# Mutating a nanobody against an Agrobacterium vitis Imm33-like protein

The target is an Imm33-like domain-containing protein from Agrobacterium vitis.

Target sequence: MELLEDGRFCLGVSKAVRVLEEQISLCKKFDANLSPPSFEQLAVISDGLWEGDAVKGVRYPSPPHMSGWWLITDRYDGNTKSLKTVHIRHVTYQRPEITKYISLPFGFRFSSQDDEVWFDEKVALDR

Starting nanobody, numbered sequentially along the chain: QVQLVESGGGLVQPGGSLRLSCAASGSISDAYRTGWYRQAPGKQRELVAHIFDDIEIYYADSVKGRFTISRDNAKNTVYLQMNSLKPEDTAVYYCNERNIVLEFFSRPGDDGYDSWGQGTQVTVSS

Computed backbone of the complex, before any changes:
Amino acid sequence: MELLEDGRFCLGVSKAVRVLEEQISLCKKFDANLSPPSFEQLAVISDGLWEGDAVKGVRYPSPPHMSGWWLITDRYDGNTKSLKTVHIRHVTYQRPEITKYISLPFGFRFSSQDDEVWFDEKVALDR
Amino acid sequence: QVQLVESGGGLVQPGGSLRLSCAASGSISDAYRTGWYRQAPGKQRELVAHIFDDIEIYYADSVKGRFTISRDNAKNTVYLQMNSLKPEDTAVYYCNERNIVLEFFSRPGDDGYDSWGQGTQVTVSS
Repeated sequence: MELLEDGRFCLGVSKAVRVLEEQISLCKKFDANLSPPSFEQLAVISDGLWEGDAVKGVRYPSPPHMSGWWLITDRYDGNTKSLKTVHIRHVTYQRPEITKYISLPFGFRFSSQDDEVWFDEKVALDR
Repeated sequence: QVQLVESGGGLVQPGGSLRLSCAASGSISDAYRTGWYRQAPGKQRELVAHIFDDIEIYYADSVKGRFTISRDNAKNTVYLQMNSLKPEDTAVYYCNERNIVLEFFSRPGDDGYDSWGQGTQVTVSS
């Protein structure tokens, strides 16, 4: 919902600022550098992402064209052939509620259902 | 559960080459992410390279252009070809396989989703 006058026009802008504040806060909580992917970088996704299912994310070390994010739902069948790559901009547009997590650096994991974030040393690139 | 056996380590002069092998036994599928890690004395373990099916290959910046990871599905073996070796490549090299399904549905603090080899020593010395 967006209003043009009396300060309510900026709902979309206010939402973007709140997401950035959440990203900064999460990174600070874990003493981690803010590591935003570019909108043109790719993420790996499973079925269920566009349907609004709960998301589990892992950020793996990756080549420059990949964000490192793998975003998996309970609909994933375990077959690598069902995975797809999509640009980060589509994830941020279609699933704005998980964008608070995506600036966490390599090695971080999240569960959107439980709103949990943790660092996984087995995933991390650098020590 | 997968058992991993590394081989191919040794002593080599700077500029030399080695090929590490990680042979897997048991059930291997394309849902496993296979990585090579290394740990030098007094240092933390670091990722060197990983391979995941035909989706992704990754190399750490310190080894790009010198190391090549590859997979032979018929032999259930992942290789790390190490060229132009430098003294700073000296470390114990470990292979690791992680079951992605088990990993993604794990809880914080859970383990047992991966398998590690015993390690193979690589020493680069003049």

All structures here are computed, and the binding effects drawn from them are predictions that no experiment has checked.

## 1. What does S106A do in CDR3?

Prediction: The mutant is expected to bind worse than the starting design. Binder S106 hydrogen bonds to R109 on a target strand. Alanine lacks the hydroxyl and only grazes target R109 and W118, so the missing bond is the likely cost. The starting design remains the incumbent.

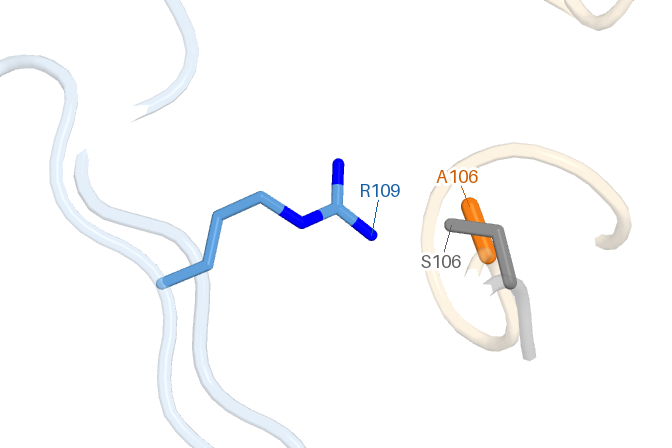
S106A beside target R109, with the old side chain gray, the new one orange and target residues blue. In every panel, a dashed line is a polar contact in that particular model; some don't hold up in repeat predictions, and the text doesn't count them.

## 2. How does D114N fare in CDR3?

Prediction: The modelled interface deteriorates. Binder D114 rests against target loop residue K122 and forms a salt bridge with it. Asparagine is similar in size but uncharged, and it hardly reaches the lysine, suggesting that the charge holds this pair together.

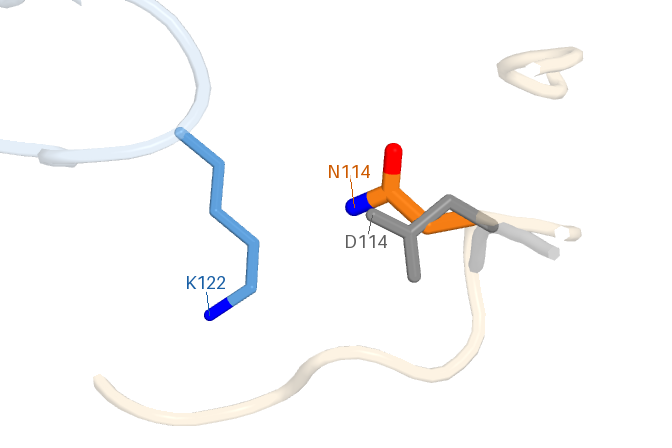
D114N beside target K122.

## 3. What happens with R107L?

Prediction: This CDR3 mutation is computed to destabilize the complex. Binder R107 forms salt bridges with the target's D114 and E116. Leucine has no charge to offer these acids and finds no lasting contact, which probably accounts for the loss.

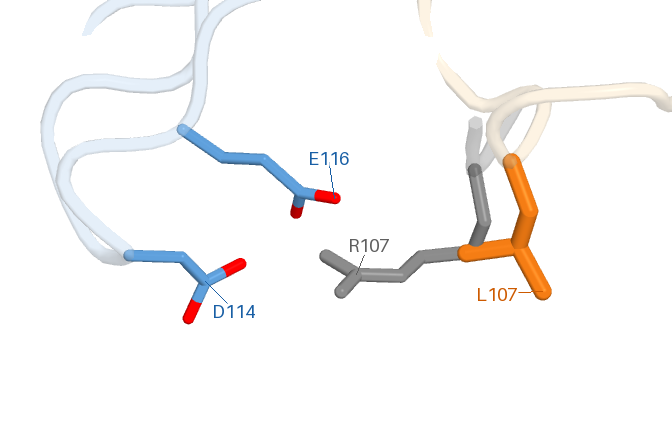
R107L with target D114 and E116.

## 4. What is the effect of D30S in CDR1?

Prediction: The mutation is expected to be roughly neutral. Binder D30 lies against target helix residue T80, whereas serine just brushes target G78. Binder I55 also gains contact with target L83. The aspartate seems dispensable, but the incumbent stays.

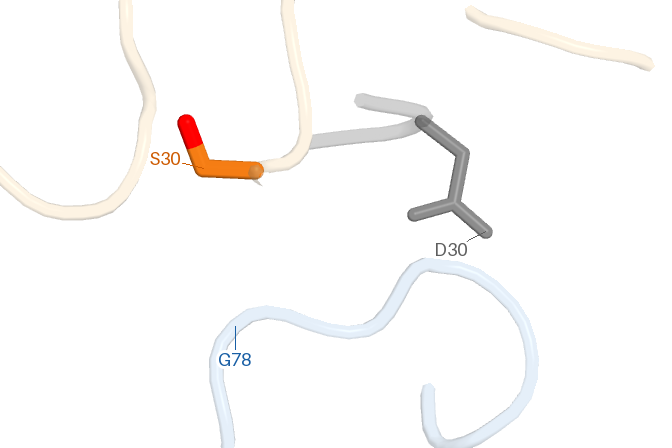
D30S near target G78, with the old binder laid onto the new pose.

## 5. What does F52I do in CDR2?

Prediction: The modelled interface improves. Binder F52 sits against target W70, T80 and L83, while isoleucine keeps W70 and reaches target Y60. Binder D53 and I55 now pack against target T80, and binder R33 replaces R98 in hydrogen bonding to the target's K122 backbone.

A smaller, branched hydrophobic group may fit these aromatic residues better while letting its neighbours settle in. This mutant becomes the incumbent.

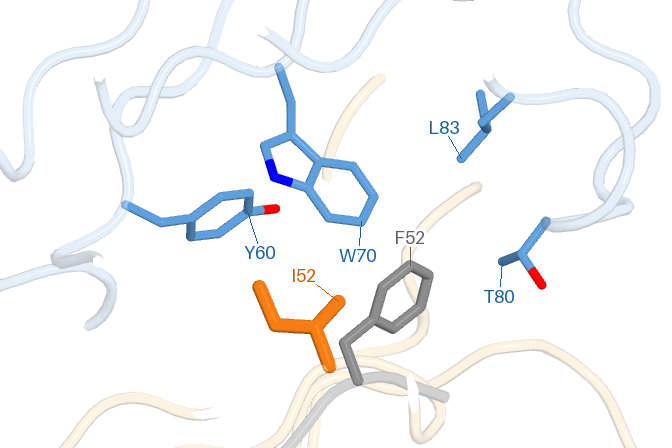
F52I among target Y60, W70, T80 and L83.

## 6. How does the complex respond to E103K?

Prediction: This CDR3 mutation is computed to be strongly deleterious. Binder E103 hydrogen bonds to target Y60 and, through its backbone, to target R109. Its position near the target's acidic D120 might seem to invite a lysine, yet the mutant cannot be placed reliably on the target. Repulsion from R109 is one possible reason.

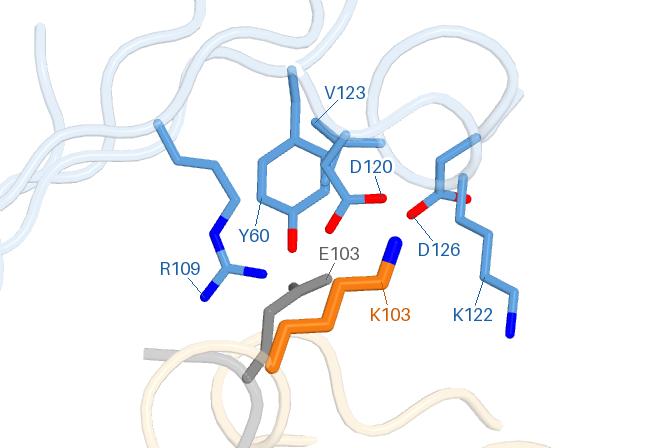
E103K with target Y60, R109, D120 and nearby residues.

## 7. What follows from D114E?

Prediction: The mutant is expected to bind far more weakly. Glutamate preserves both the packing and the salt bridge with target K122. Elsewhere, despite some new contacts, binder L47 loses its packing against target P61, and binder H50 loses its hydrogen bond to that proline's backbone. The longer side chain may shift the binder. Together with D114N, this suggests that both charge and reach matter.

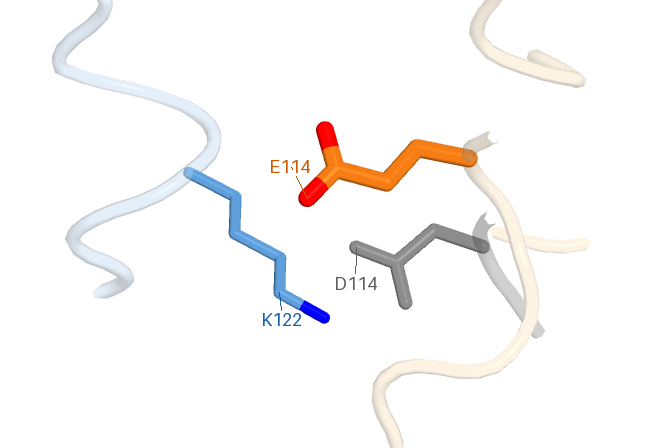
D114E beside target K122.

## 8. How does R33I fare in CDR1?

Prediction: The mutation is computed to stabilize the complex. Binder R33 packs against target Y60 and hydrogen bonds to the target's K122 backbone. Isoleucine keeps the packing, binder R98 takes the hydrogen bond back, and binder Y113 meets K122.

The salt bridges from binder R98 to target D120 and from binder D114 to target K122 disappear, but a compact nonpolar neighbour for Y60 appears worth the trade. The incumbent is now R33I+F52I.

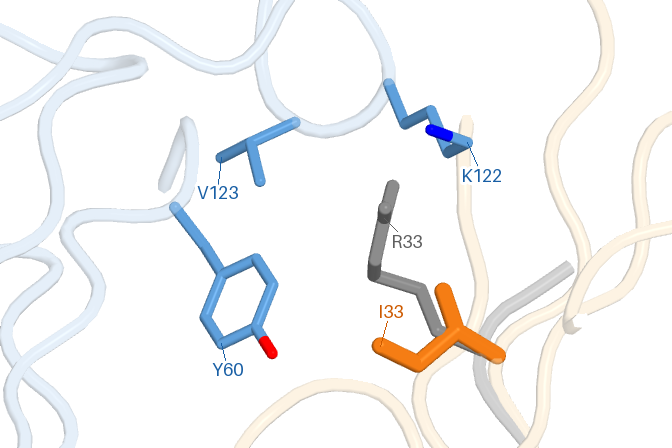
R33I with target Y60, K122 and V123.

## 9. What happens with S106H?

Prediction: Modelled binding is worse than the incumbent's. Histidine gives up serine's hydrogen bond to target R109 and only skims target R109, W118 and D120. Binder E103 gains a salt bridge to R109, but that apparently does not compensate.

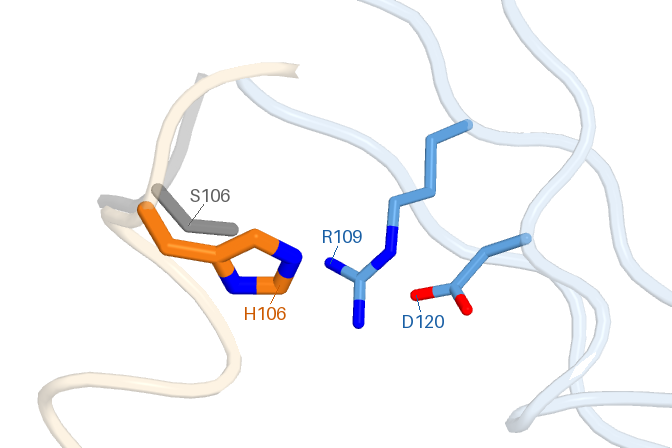
S106H beside target R109 and D120.

## 10. What is the effect of S106Q?

Prediction: The modelled interface deteriorates sharply. Glutamine can form hydrogen bonds, yet it does not reproduce serine's bond to target R109, and binder Y113 loses contact with target K122. All three replacements lose that bond, suggesting that the site suits a short side chain with a hydroxyl.

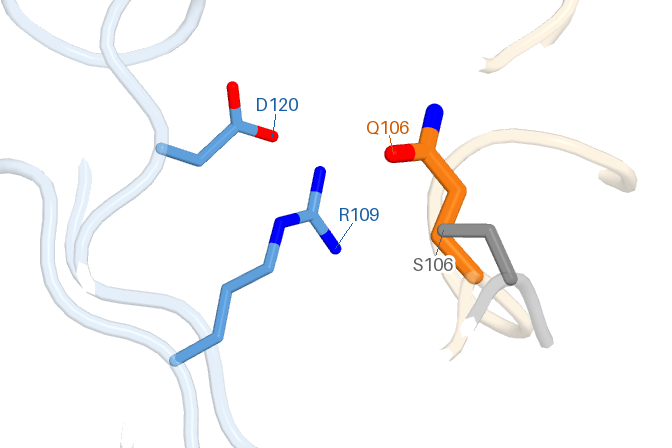
S106Q beside target R109 and D120.

## 11. What does I100D do in CDR3?

Prediction: The mutant is expected to bind much worse. Binder I100 makes only glancing contact with target W70 and T80, but with aspartate no trustworthy binding arrangement emerges. Such light contacts do not explain so large an effect, though partly burying a charge beside tryptophan could be costly.

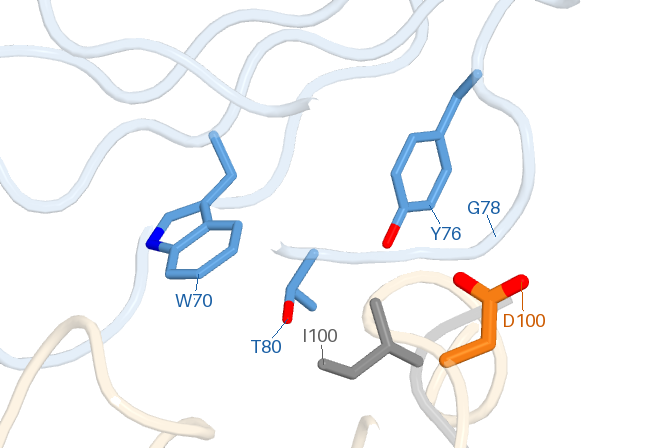
I100D among target W70, Y76, G78 and T80.

## 12. How does the complex respond to I33M?

Prediction: The computed complex is greatly destabilized. Methionine still packs against target Y60, but binder I52 no longer does. In the framework, binder Y37 loses its hydrogen bond to the target's K122 backbone, and binder L47 replaces R45 against target L125. Since isoleucine also outperforms arginine, a short, branched shape may fit better here than a long, flexible one.

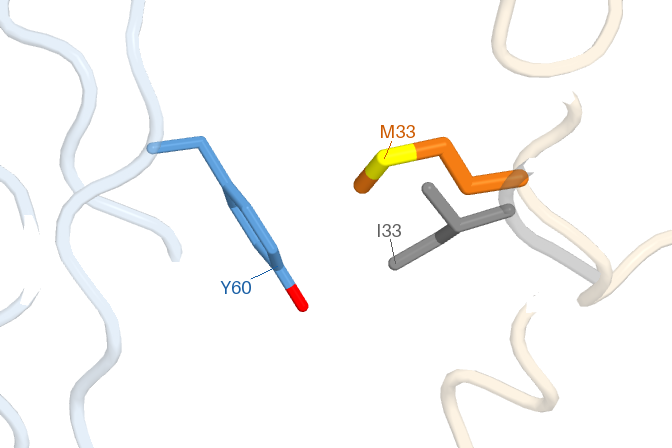
I33M beside target Y60.

## 13. What follows from Y58K in CDR2?

Prediction: The mutation is expected to be highly deleterious. Binder Y58 lies against target loop residues P61 and S62, while the lysine mutant yields no dependable model of the complex. Aromatic rings often pack well on proline, and a flexible, charged chain is probably a poor substitute.

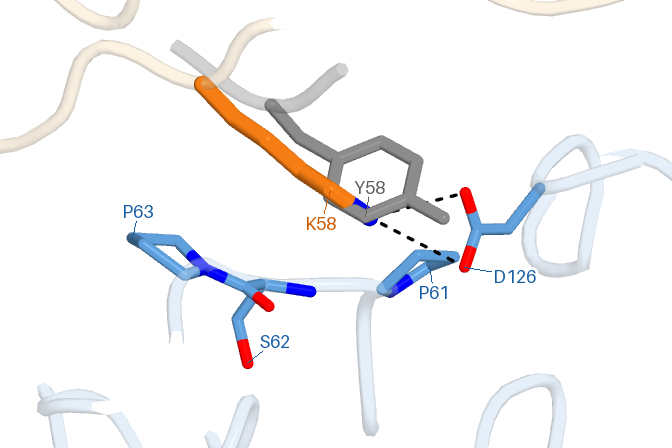
Y58K with target P61, S62, P63 and D126.

## 14. How does E103W fare?

Prediction: Computed binding is far weaker. Tryptophan keeps the backbone hydrogen bond to target R109 and packs against target V58, Y60 and V123, but gives up the hydrogen bond to Y60. Binder Y37 and H50 also lose their bonds to the target backbone. Added bulk seems a poor exchange for these polar contacts.

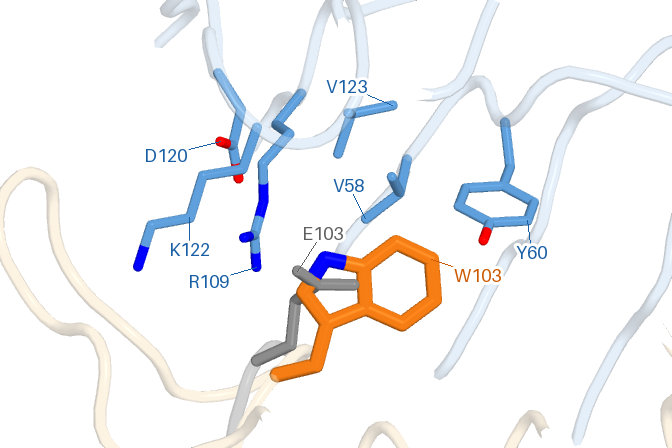
E103W with target V58, Y60, R109, V123 and nearby residues.

## 15. What happens with E103D?

Prediction: The mutant is expected to bind much more tightly. Aspartate retains the hydrogen bonds to target Y60 and R109 and adds a salt bridge with R109, although target D120 remains close. The shorter acid probably positions its charge better.

The surrounding loop adjusts too: binder I100 packs against target T80, and binder F104 trades target K56 and V58 for Y76 and L83. E103D is carried forward into the incumbent.

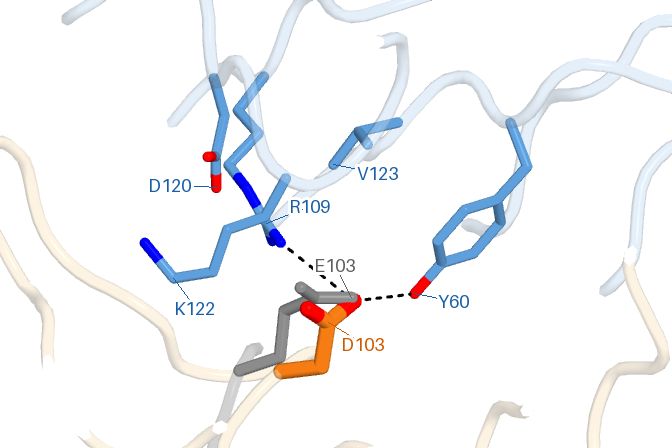
E103D with target Y60, R109, D120, K122 and V123.

## 16. What does F105K do in CDR3?

Prediction: The modelled interface becomes much worse. Binder F105 nestles against target K56, I72, T73 and Y76. Lysine holds no consistent contact, and the nanobody sits differently on the target, suggesting that the ring helps anchor the loop.

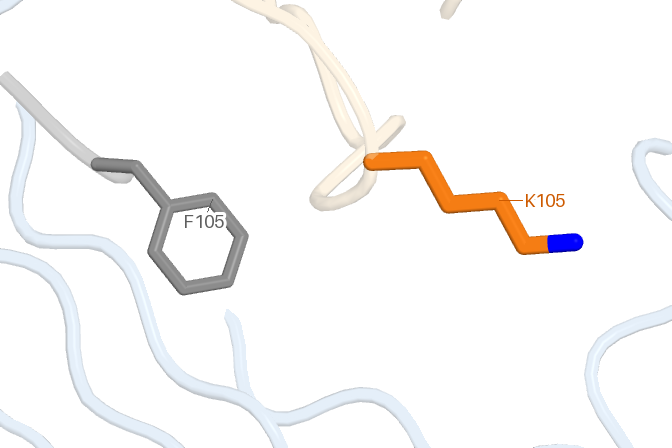
F105K with the old binder laid onto the new pose and no target residue close enough to draw.

## 17. What is the effect of P108T?

Prediction: This CDR3 mutation is computed to destabilize the complex severely. Binder P108 rests on target strand residue W118, and with threonine the binding geometry becomes uncertain. Proline may supply both a ring for the tryptophan to pack against and a restraint on the loop's shape.

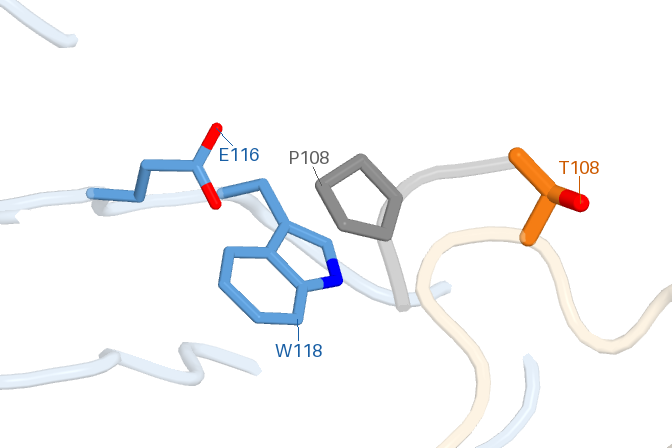
P108T near target E116 and W118, with the mutant laid onto the earlier design's pose.

## What does this target want from a binder?

The best design overall is R33I+F52I+E103D, which is predicted to bind far better than the start and has a confidently modelled interface.

Final sequence: QVQLVESGGGLVQPGGSLRLSCAASGSISDAYITGWYRQAPGKQRELVAHIIDDIEIYYADSVKGRFTISRDNAKNTVYLQMNSLKPEDTAVYYCNERNIVLDFFSRPGDDGYDSWGQGTQVTVSS

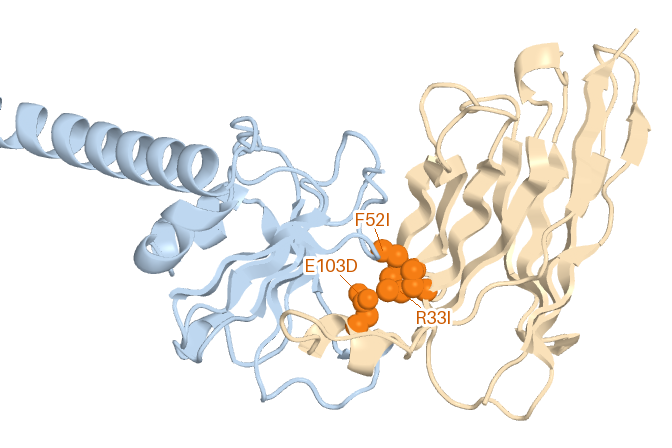
The final complex, with the target pale blue, the binder pale orange and the side chains that differ from the start as orange spheres.

The predictions favor compact, branched hydrophobic residues facing target Y60 and W70, supplied by binder I33 and I52. Rings carry much of the surrounding interface: binder Y58 on target P61, binder F105 on target I72 and Y76, and binder P108 on target W118. Binder F104 also packs extensively, although no mutant tests it.

At the polar positions, the models mostly prefer short side chains: aspartate at binder 103 for target Y60 and R109, serine at 106, and aspartate at 114. Binder 107 prefers arginine to leucine. The preferences at 106, 107 and 114 come from earlier incumbents, and their original contacts are not among those seen in the final interface.

The changes to avoid, according to the predictions, are charged replacements for binder Y58, I100 and F105, a positive or bulky residue at 103, longer side chains at 33, 106 and 114, and loss of the proline at 108.